Substitutions in a minibinder against a CFEM domain-containing protein

Our target is a CFEM domain-containing protein: MKLTTLLAVTLATLAASQTINDVPKCAIPCLDDAIKSKTSCDVKDYKCVCKKENFRKVQGAATACVVQKCGSDVALQQVLPATRKLCAAQ

We start from this minibinder: SEDDFDDYFQKKTIKVYEKIKNKKNAKKKLKKFIKENGLEDLGLDESKSFENFFFDFMEKKFDKFFDEIDEQGEVSEEIEKEAEDFFEKLEKFV

Co-folded model of the target and the binder:
Amino acid sequence: MKLTTLLAVTLATLAASQTINDVPKCAIPCLDDAIKSKTSCDVKDYKCVCKKENFRKVQGAATACVVQKCGSDVALQQVLPATRKLCAAQ
Amino acid sequence: SEDDFDDYFQKKTIKVYEKIKNKKNAKKKLKKFIKENGLEDLGLDESKSFENFFFDFMEKKFDKFFDEIDEQGEVSEEIEKEAEDFFEKLEKFV
């Protein structure tokens, strides 16, 4: 029972970490800056960030930076899908 | 849904940017589009580069669309058509 519980908690933590790692690293500073400027969420509090009202503000504010830092192809093909996957996991 | 509209708007914004970013006089044409469509009151900073000016404009338009969605309580067919028409006009004008 305790060993299975510890394993389950560890797996859940790894899954959340792997989901943010799917977001291209070039976009991370853009998202962090947008979270700080547009929400009252802690930068790594993705449950807070992924609430619809907060996510709209973050996404709108981050797009210019993401296009500048990652390019439009990476933004379209990787950043947008990865951020939606991240929020679906919350 | 609101999530589908958000996704549509962000994808379309980036795709339209890619089509217009290298057009001759893109910033001047965008300023003219904003004026001719009565959007001067968005409080845009015209001293920005075209890229920053464009995305600032689109962020403010996104907020305006969501103000309408929040007021209506849904993404109506009317709002979807307004967004489609907006992007078509913008891409065509610039």

Every structure and binding change here is predicted by computation, not measured.

1. We begin in the binder's first helix, changing aspartate 6 to leucine. The aspartate only grazes the target's Phe55, Arg56 and Gln59. For this variant, predicted binding improves. Leu6 rests against all three, probably because a nonpolar side chain suits the aromatic ring and the carbon stems of its neighbours. This design becomes the incumbent, the best so far, on which we build.

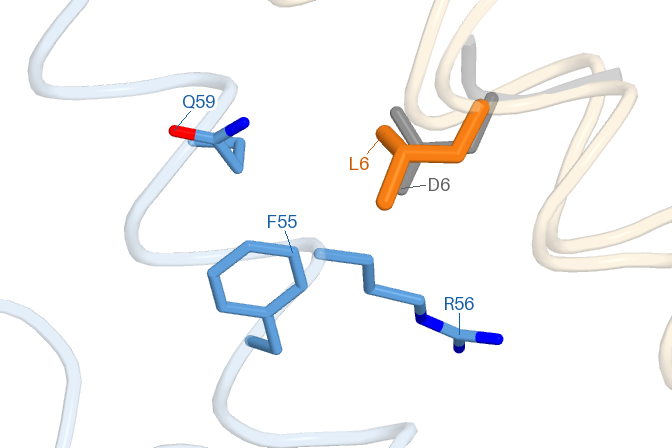
Aspartate 6 to leucine, with the old side chain gray, the new one orange, and target Phe55, Arg56 and Gln59 blue. Here and below, any dashes link polar atoms that lie close in one sampled model; the discussion ignores those that don't recur across predictions.

2. In the third helix, we change glutamate 51 to glutamine and phenylalanine 55 to leucine. The glutamate lies against target Gln68, while the ring covers target Thr63, Ala64 and Val67. This design is predicted to bind far less tightly than the incumbent. Gln51 makes little contact, Leu55 misses Thr63, and binder Asp4 loses its salt bridge to target Arg84. Losing the ring is the likelier cause, though neither substitution is tested alone.

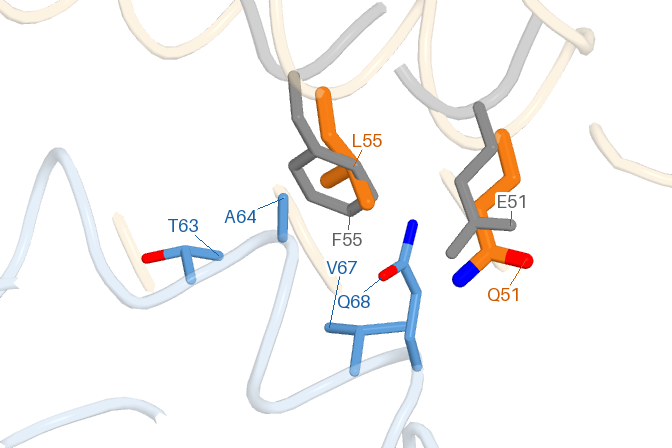
Phenylalanine 55 to leucine and glutamate 51 to glutamine, with target Thr63, Ala64, Val67 and Gln68.

3. Next come leucine 6 to glutamine, asparagine 52 to serine and phenylalanine 55 to tyrosine. The asparagine hydrogen-bonds to target Gln68; the other two cover the patches just described. The variant shows poorer predicted binding, and we set it aside. Gln6 hydrogen-bonds to target Gln59 but leaves target Phe55, Ser52 loses the Gln68 bond, and neither Tyr55 nor binder Tyr17 holds target Val67. Reduced nonpolar contact may outweigh the new polar bonds.

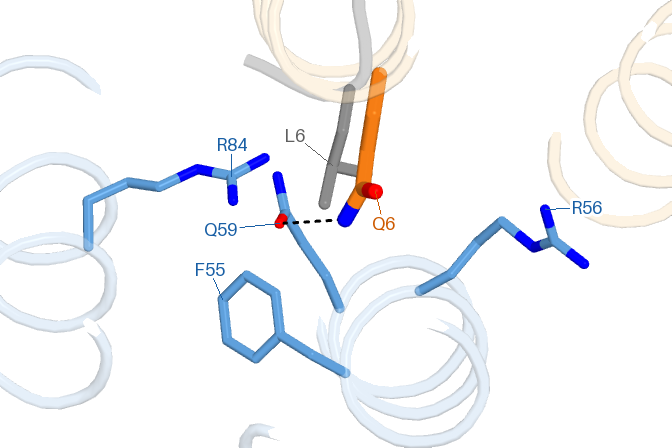
Leucine 6 to glutamine, with target Phe55, Arg56, Gln59 and Arg84.

4. Now we change tyrosine 17 to glutamate, glutamate 59 to glutamine and phenylalanine 62 to leucine. On the target, the tyrosine touches Val67, the glutamate pairs with Lys38, and the phenylalanine leans on Arg56. Predicted affinity is flat, so the incumbent stays. Those contacts fade or vanish, although Gln59 still lies on target Gly60 and Ala61. Apparently the lost contacts are dispensable in this combination.

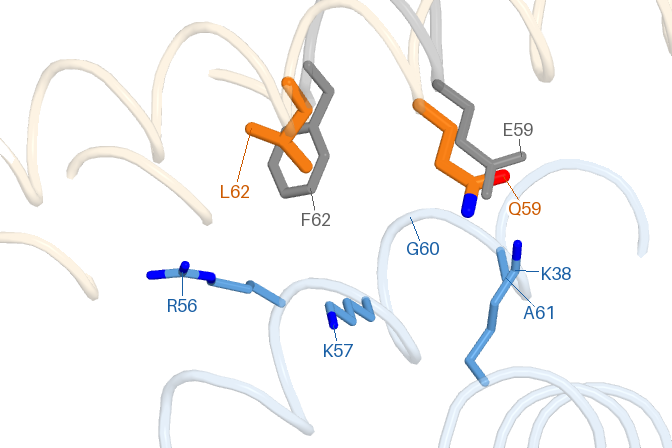
Glutamate 59 to glutamine and phenylalanine 62 to leucine, with target Lys38, Arg56, Gly60 and Ala61.

5. Consider glutamate 2 to aspartate with phenylalanine 62 to aspartate. The glutamate brushes target Lys52, and the ring rests on target Arg56. With these introduced, computed affinity rises, and both carry forward. Each aspartate only skims the same partner, so the contacts don't explain the gain. A negative charge near Arg56 might help, but no salt bridge appears.

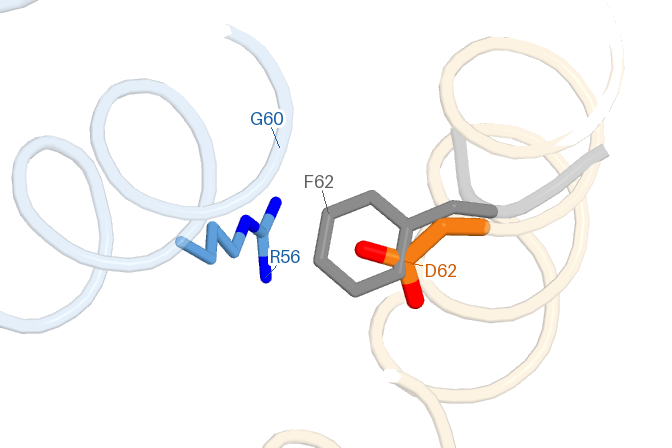
Phenylalanine 62 to aspartate, with target Arg56 and Gly60.

6. We then change glutamine 10 to isoleucine, lysine 11 to arginine and aspartate 62 to glutamine. On the target, the old glutamine touches Gln59 and Leu80 and hydrogen-bonds to Thr63, the lysine meets Leu76, and the aspartate skims Arg56. Together, the substitutions are a predicted improvement, giving a new incumbent. Ile10 keeps the packing without the hydrogen bond. Arg11 spans Leu76 and Leu80 and bonds to the Leu76 backbone, while Gln62 bonds to the Arg56 backbone. Better cover of the leucines and the backbone bonds may both contribute.

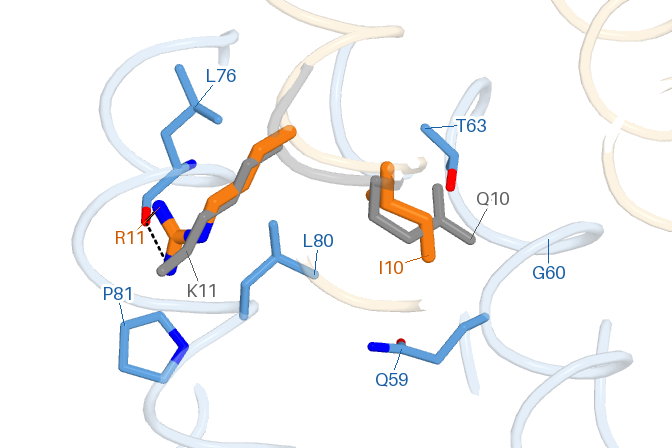
Glutamine 10 to isoleucine and lysine 11 to arginine, with target Gln59, Thr63, Leu76 and Leu80.

7. Take aspartate 7 to glutamate, where the aspartate now scarcely reaches target Leu80 and Arg84. Binding is expected to persist unchanged, and we keep the aspartate. The longer glutamate forms a salt bridge with Arg84, perhaps gaining only what it pays in lost water contacts and flexibility.

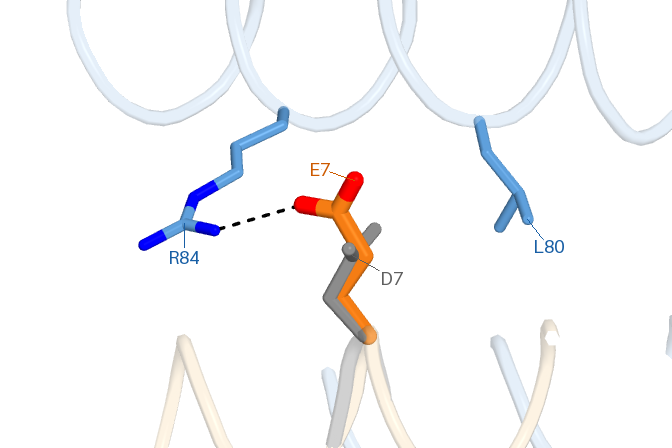
Aspartate 7 to glutamate, with target Leu80 and Arg84.

8. This design pairs aspartate 3 to alanine with glutamate 51 to aspartate. Asp3 grazes target Lys52 and Arg84; Glu51 lies against target Gln68. It is predicted to bind about as tightly as the incumbent, which stays. Both new residues make only faint contact, while binder Asp2 gains a salt bridge to Lys52. Small gains and losses may cancel.

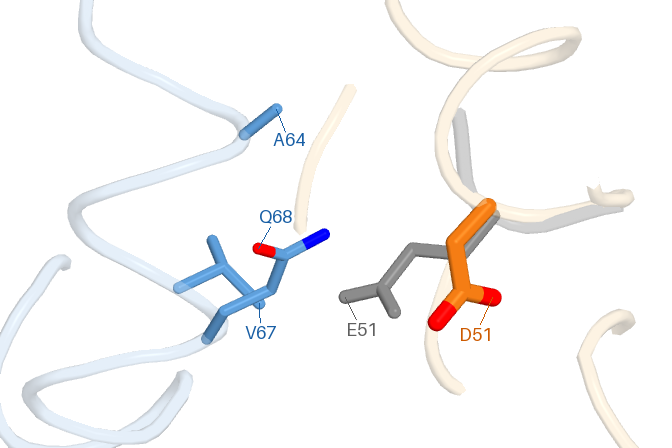
Glutamate 51 to aspartate, with target Ala64, Val67 and Gln68.

9. In the first helix, we change isoleucine 14 to valine and lysine 15 to arginine. The isoleucine sits among target Thr63, Val67, Ser72 and Leu76, and the lysine also touches Leu76. The variant shows unchanged predicted binding and is not adopted. Arg15 hardly reaches Leu76, but Val14 loses only Thr63, which probably preserves enough packing.

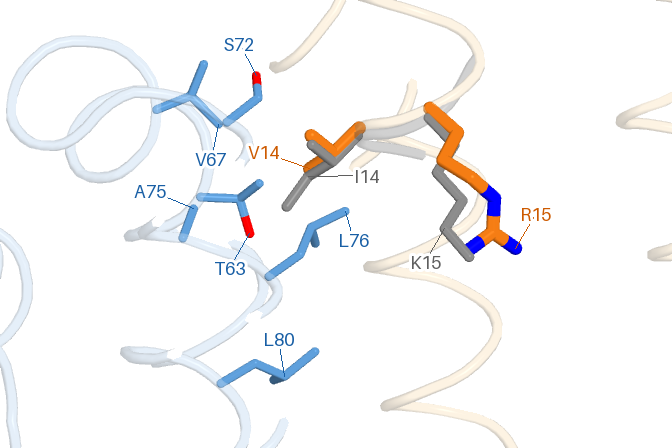
Isoleucine 14 to valine and lysine 15 to arginine, with target Thr63, Val67, Ser72 and Leu76.

10. Isoleucine 14 to valine returns at that same patch, alongside glutamate 51 to phenylalanine, replacing a contact with target Gln68. Computed affinity comes out level, and the incumbent remains. Val14 again misses target Thr63. Phe51 spreads over target Ala64, Val67 and Gln68, but binder Tyr17 loses Val67, so one ring may simply replace another.

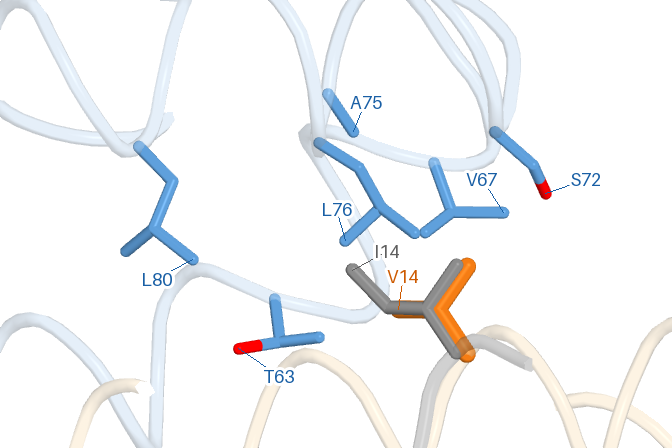
Isoleucine 14 to valine, with target Thr63, Val67, Ser72 and Leu76.

11. Here we change glutamate 51 to aspartate and asparagine 52 to aspartate. The first touches target Gln68, and the second hydrogen-bonds to it. With both introduced, predicted affinity holds steady; neither is kept. The aspartates only brush Gln68, suggesting that those contacts contribute little.

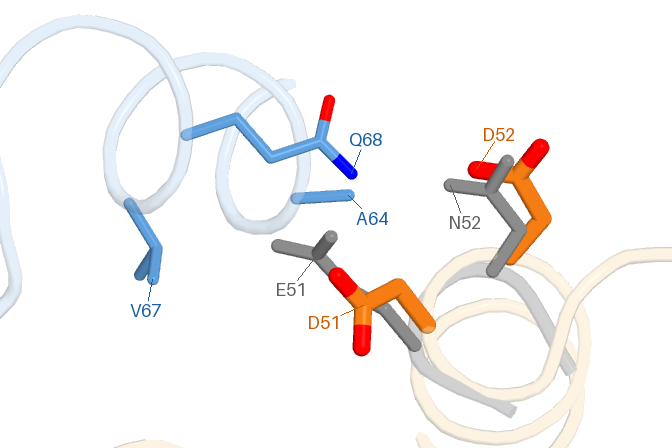
Glutamate 51 and asparagine 52, each to aspartate, with target Ala64, Val67 and Gln68.

12. Next is valine 16 to isoleucine, at a first-helix position with no stable target contact. The substitution is predicted to be neutral, and we leave it behind. Ile16 finds no partner either, so its extra carbon presumably adds nothing to the interface.

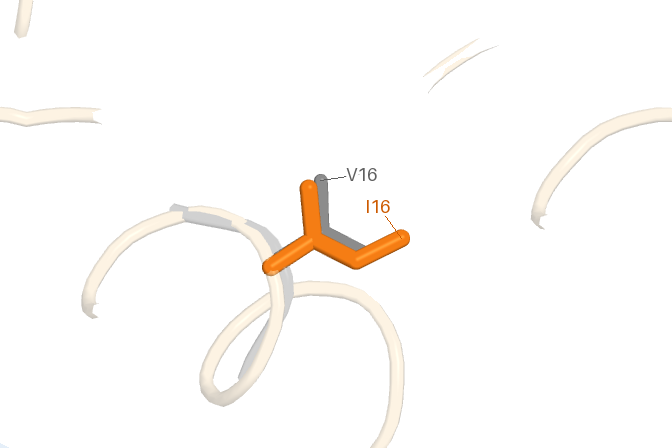
Valine 16 to isoleucine, with no target residue close enough to draw.

13. In a binder loop, we change serine 49 to asparagine. The serine has no lasting contact with the target. Modelled binding stays much the same, so the incumbent stands. Asn49 also remains off the interface, which likely explains the result.

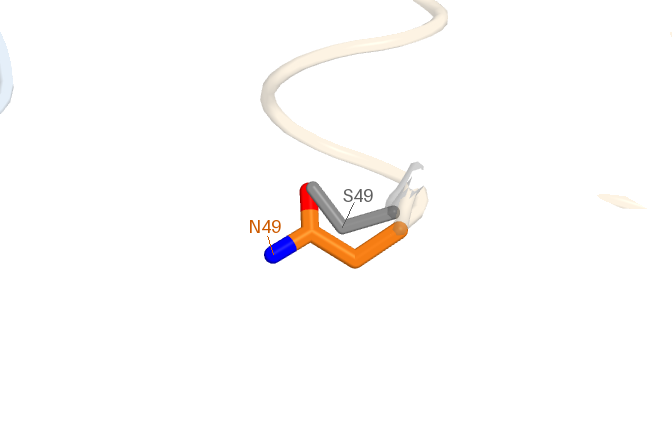
Serine 49 to asparagine, with no target residue near enough to show.

14. Now we try aspartate 2 to isoleucine and leucine 6 to glutamine. The aspartate skims target Lys52; the leucine covers target Phe55, Arg56 and Gln59. This design is predicted to bind less tightly, and we retain the incumbent. Ile2 grazes Arg56. Gln6 hydrogen-bonds to target Gln59 and Arg84 but again abandons the target's Phe55, suggesting that polar bonds are a poor exchange for that packing.

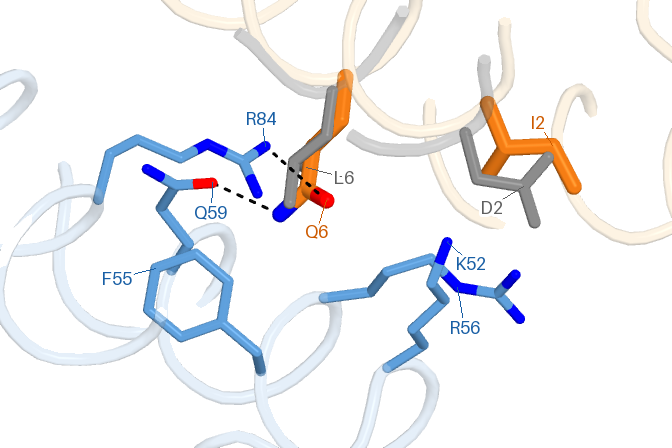
Leucine 6 to glutamine and aspartate 2 to isoleucine, with target Lys52, Phe55, Arg56, Gln59 and Arg84.

15. We revisit aspartate 3 to alanine and glutamate 51 to aspartate, adding serine 76 to threonine in a loop. Asp3 brushes target Lys52 and Arg84, Glu51 meets target Gln68, and the serine has no steady partner. The variant shows unchanged computed binding and is not kept. Contacts shift as in design 8, and Thr76 appears to be a bystander.

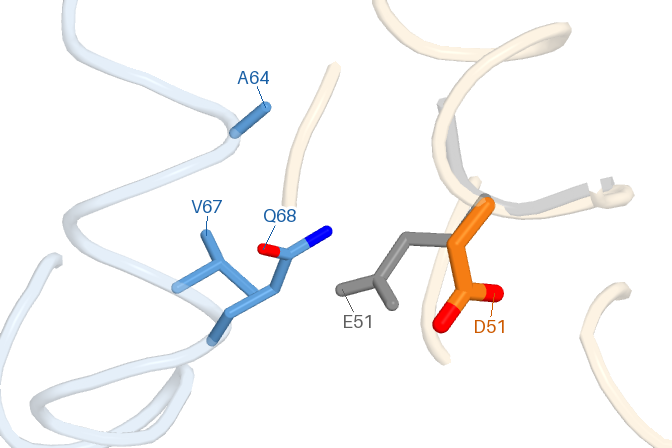
Glutamate 51 to aspartate, with target Ala64, Val67 and Gln68.

16. This design combines leucine 6 to valine, arginine 11 to leucine and lysine 15 to arginine. On the target, the leucine covers Phe55, Arg56 and Gln59, the arginine holds Leu76 and Leu80, and the lysine touches Leu76. Predicted affinity goes down, so the incumbent stays. Val6 keeps only Gln59, Leu11 touches Leu76 without the backbone bond, and Arg15 has no steady contact. The shorter side chains at 6 and 11 probably lack the necessary reach.

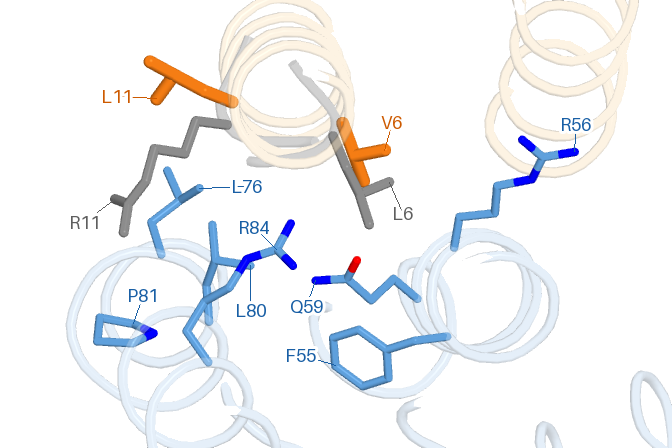
Leucine 6 to valine and arginine 11 to leucine, with target Phe55, Arg56, Gln59, Leu76 and Leu80.

17. We change isoleucine 14 to phenylalanine and phenylalanine 66 to tyrosine. Ile14 nestles among target Thr63, Val67, Ser72 and Leu76, while Phe66 leans on target Arg56. With these introduced, predicted affinity falls sharply. Tyr66 keeps Arg56 and Phe14 adds target Ala75, yet binder Asp4, Leu6 and Arg11 lose, respectively, the salt bridge to target Arg84, the packing on target Gln59 and the backbone bond to Leu76. The bulky ring may displace the first helix, though we cannot exclude a cost from Tyr66.

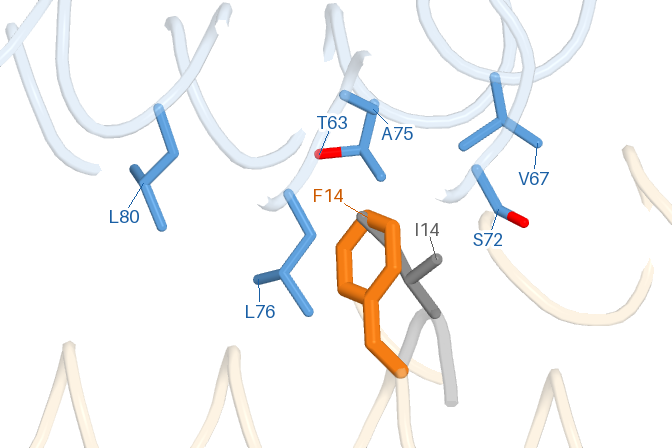
Isoleucine 14 to phenylalanine, with target Thr63, Val67, Ser72, Ala75 and Leu76.

The best overall is design 6, with a confidently modelled interface and far better predicted binding than the start. It carries Asp2, Leu6, Ile10, Arg11 and Gln62: SDDDFLDYFIRKTIKVYEKIKNKKNAKKKLKKFIKENGLEDLGLDESKSFENFFFDFMEKKQDKFFDEIDEQGEVSEEIEKEAEDFFEKLEKFV

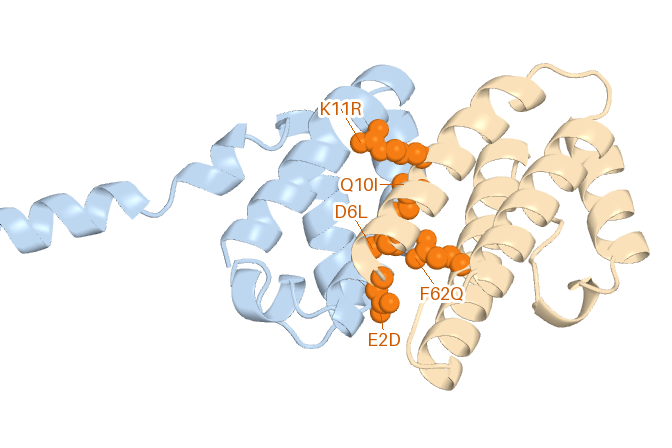
The final complex, with the target pale blue, the binder pale orange, and side chains that differ from the start as orange spheres.

So what does this target want? Along the binder's first helix, the predictions favor leucine at 6, reaching target Phe55; this is the only gain traced to a single substitution. They also favor isoleucine at 10 and arginine at 11 by target Leu80 and Leu76, and a modest branched side chain at 14. Binder Asp4 is never substituted, but its salt bridge to target Arg84 disappears in every design predicted to be weaker, so it seems worth preserving.

Along the third helix, the predictions favor phenylalanine at 55, over target Thr63, Ala64 and Val67, and a polar residue at 62, which joins binder Phe66 and Asp70 around target Arg56. Binder position 51 tolerates varied side chains, and an added salt bridge need not help.

The things to avoid, all inferred from combined substitutions, are a shorter or polar residue at 6, an aromatic ring at 14, and leucine or tyrosine at 55.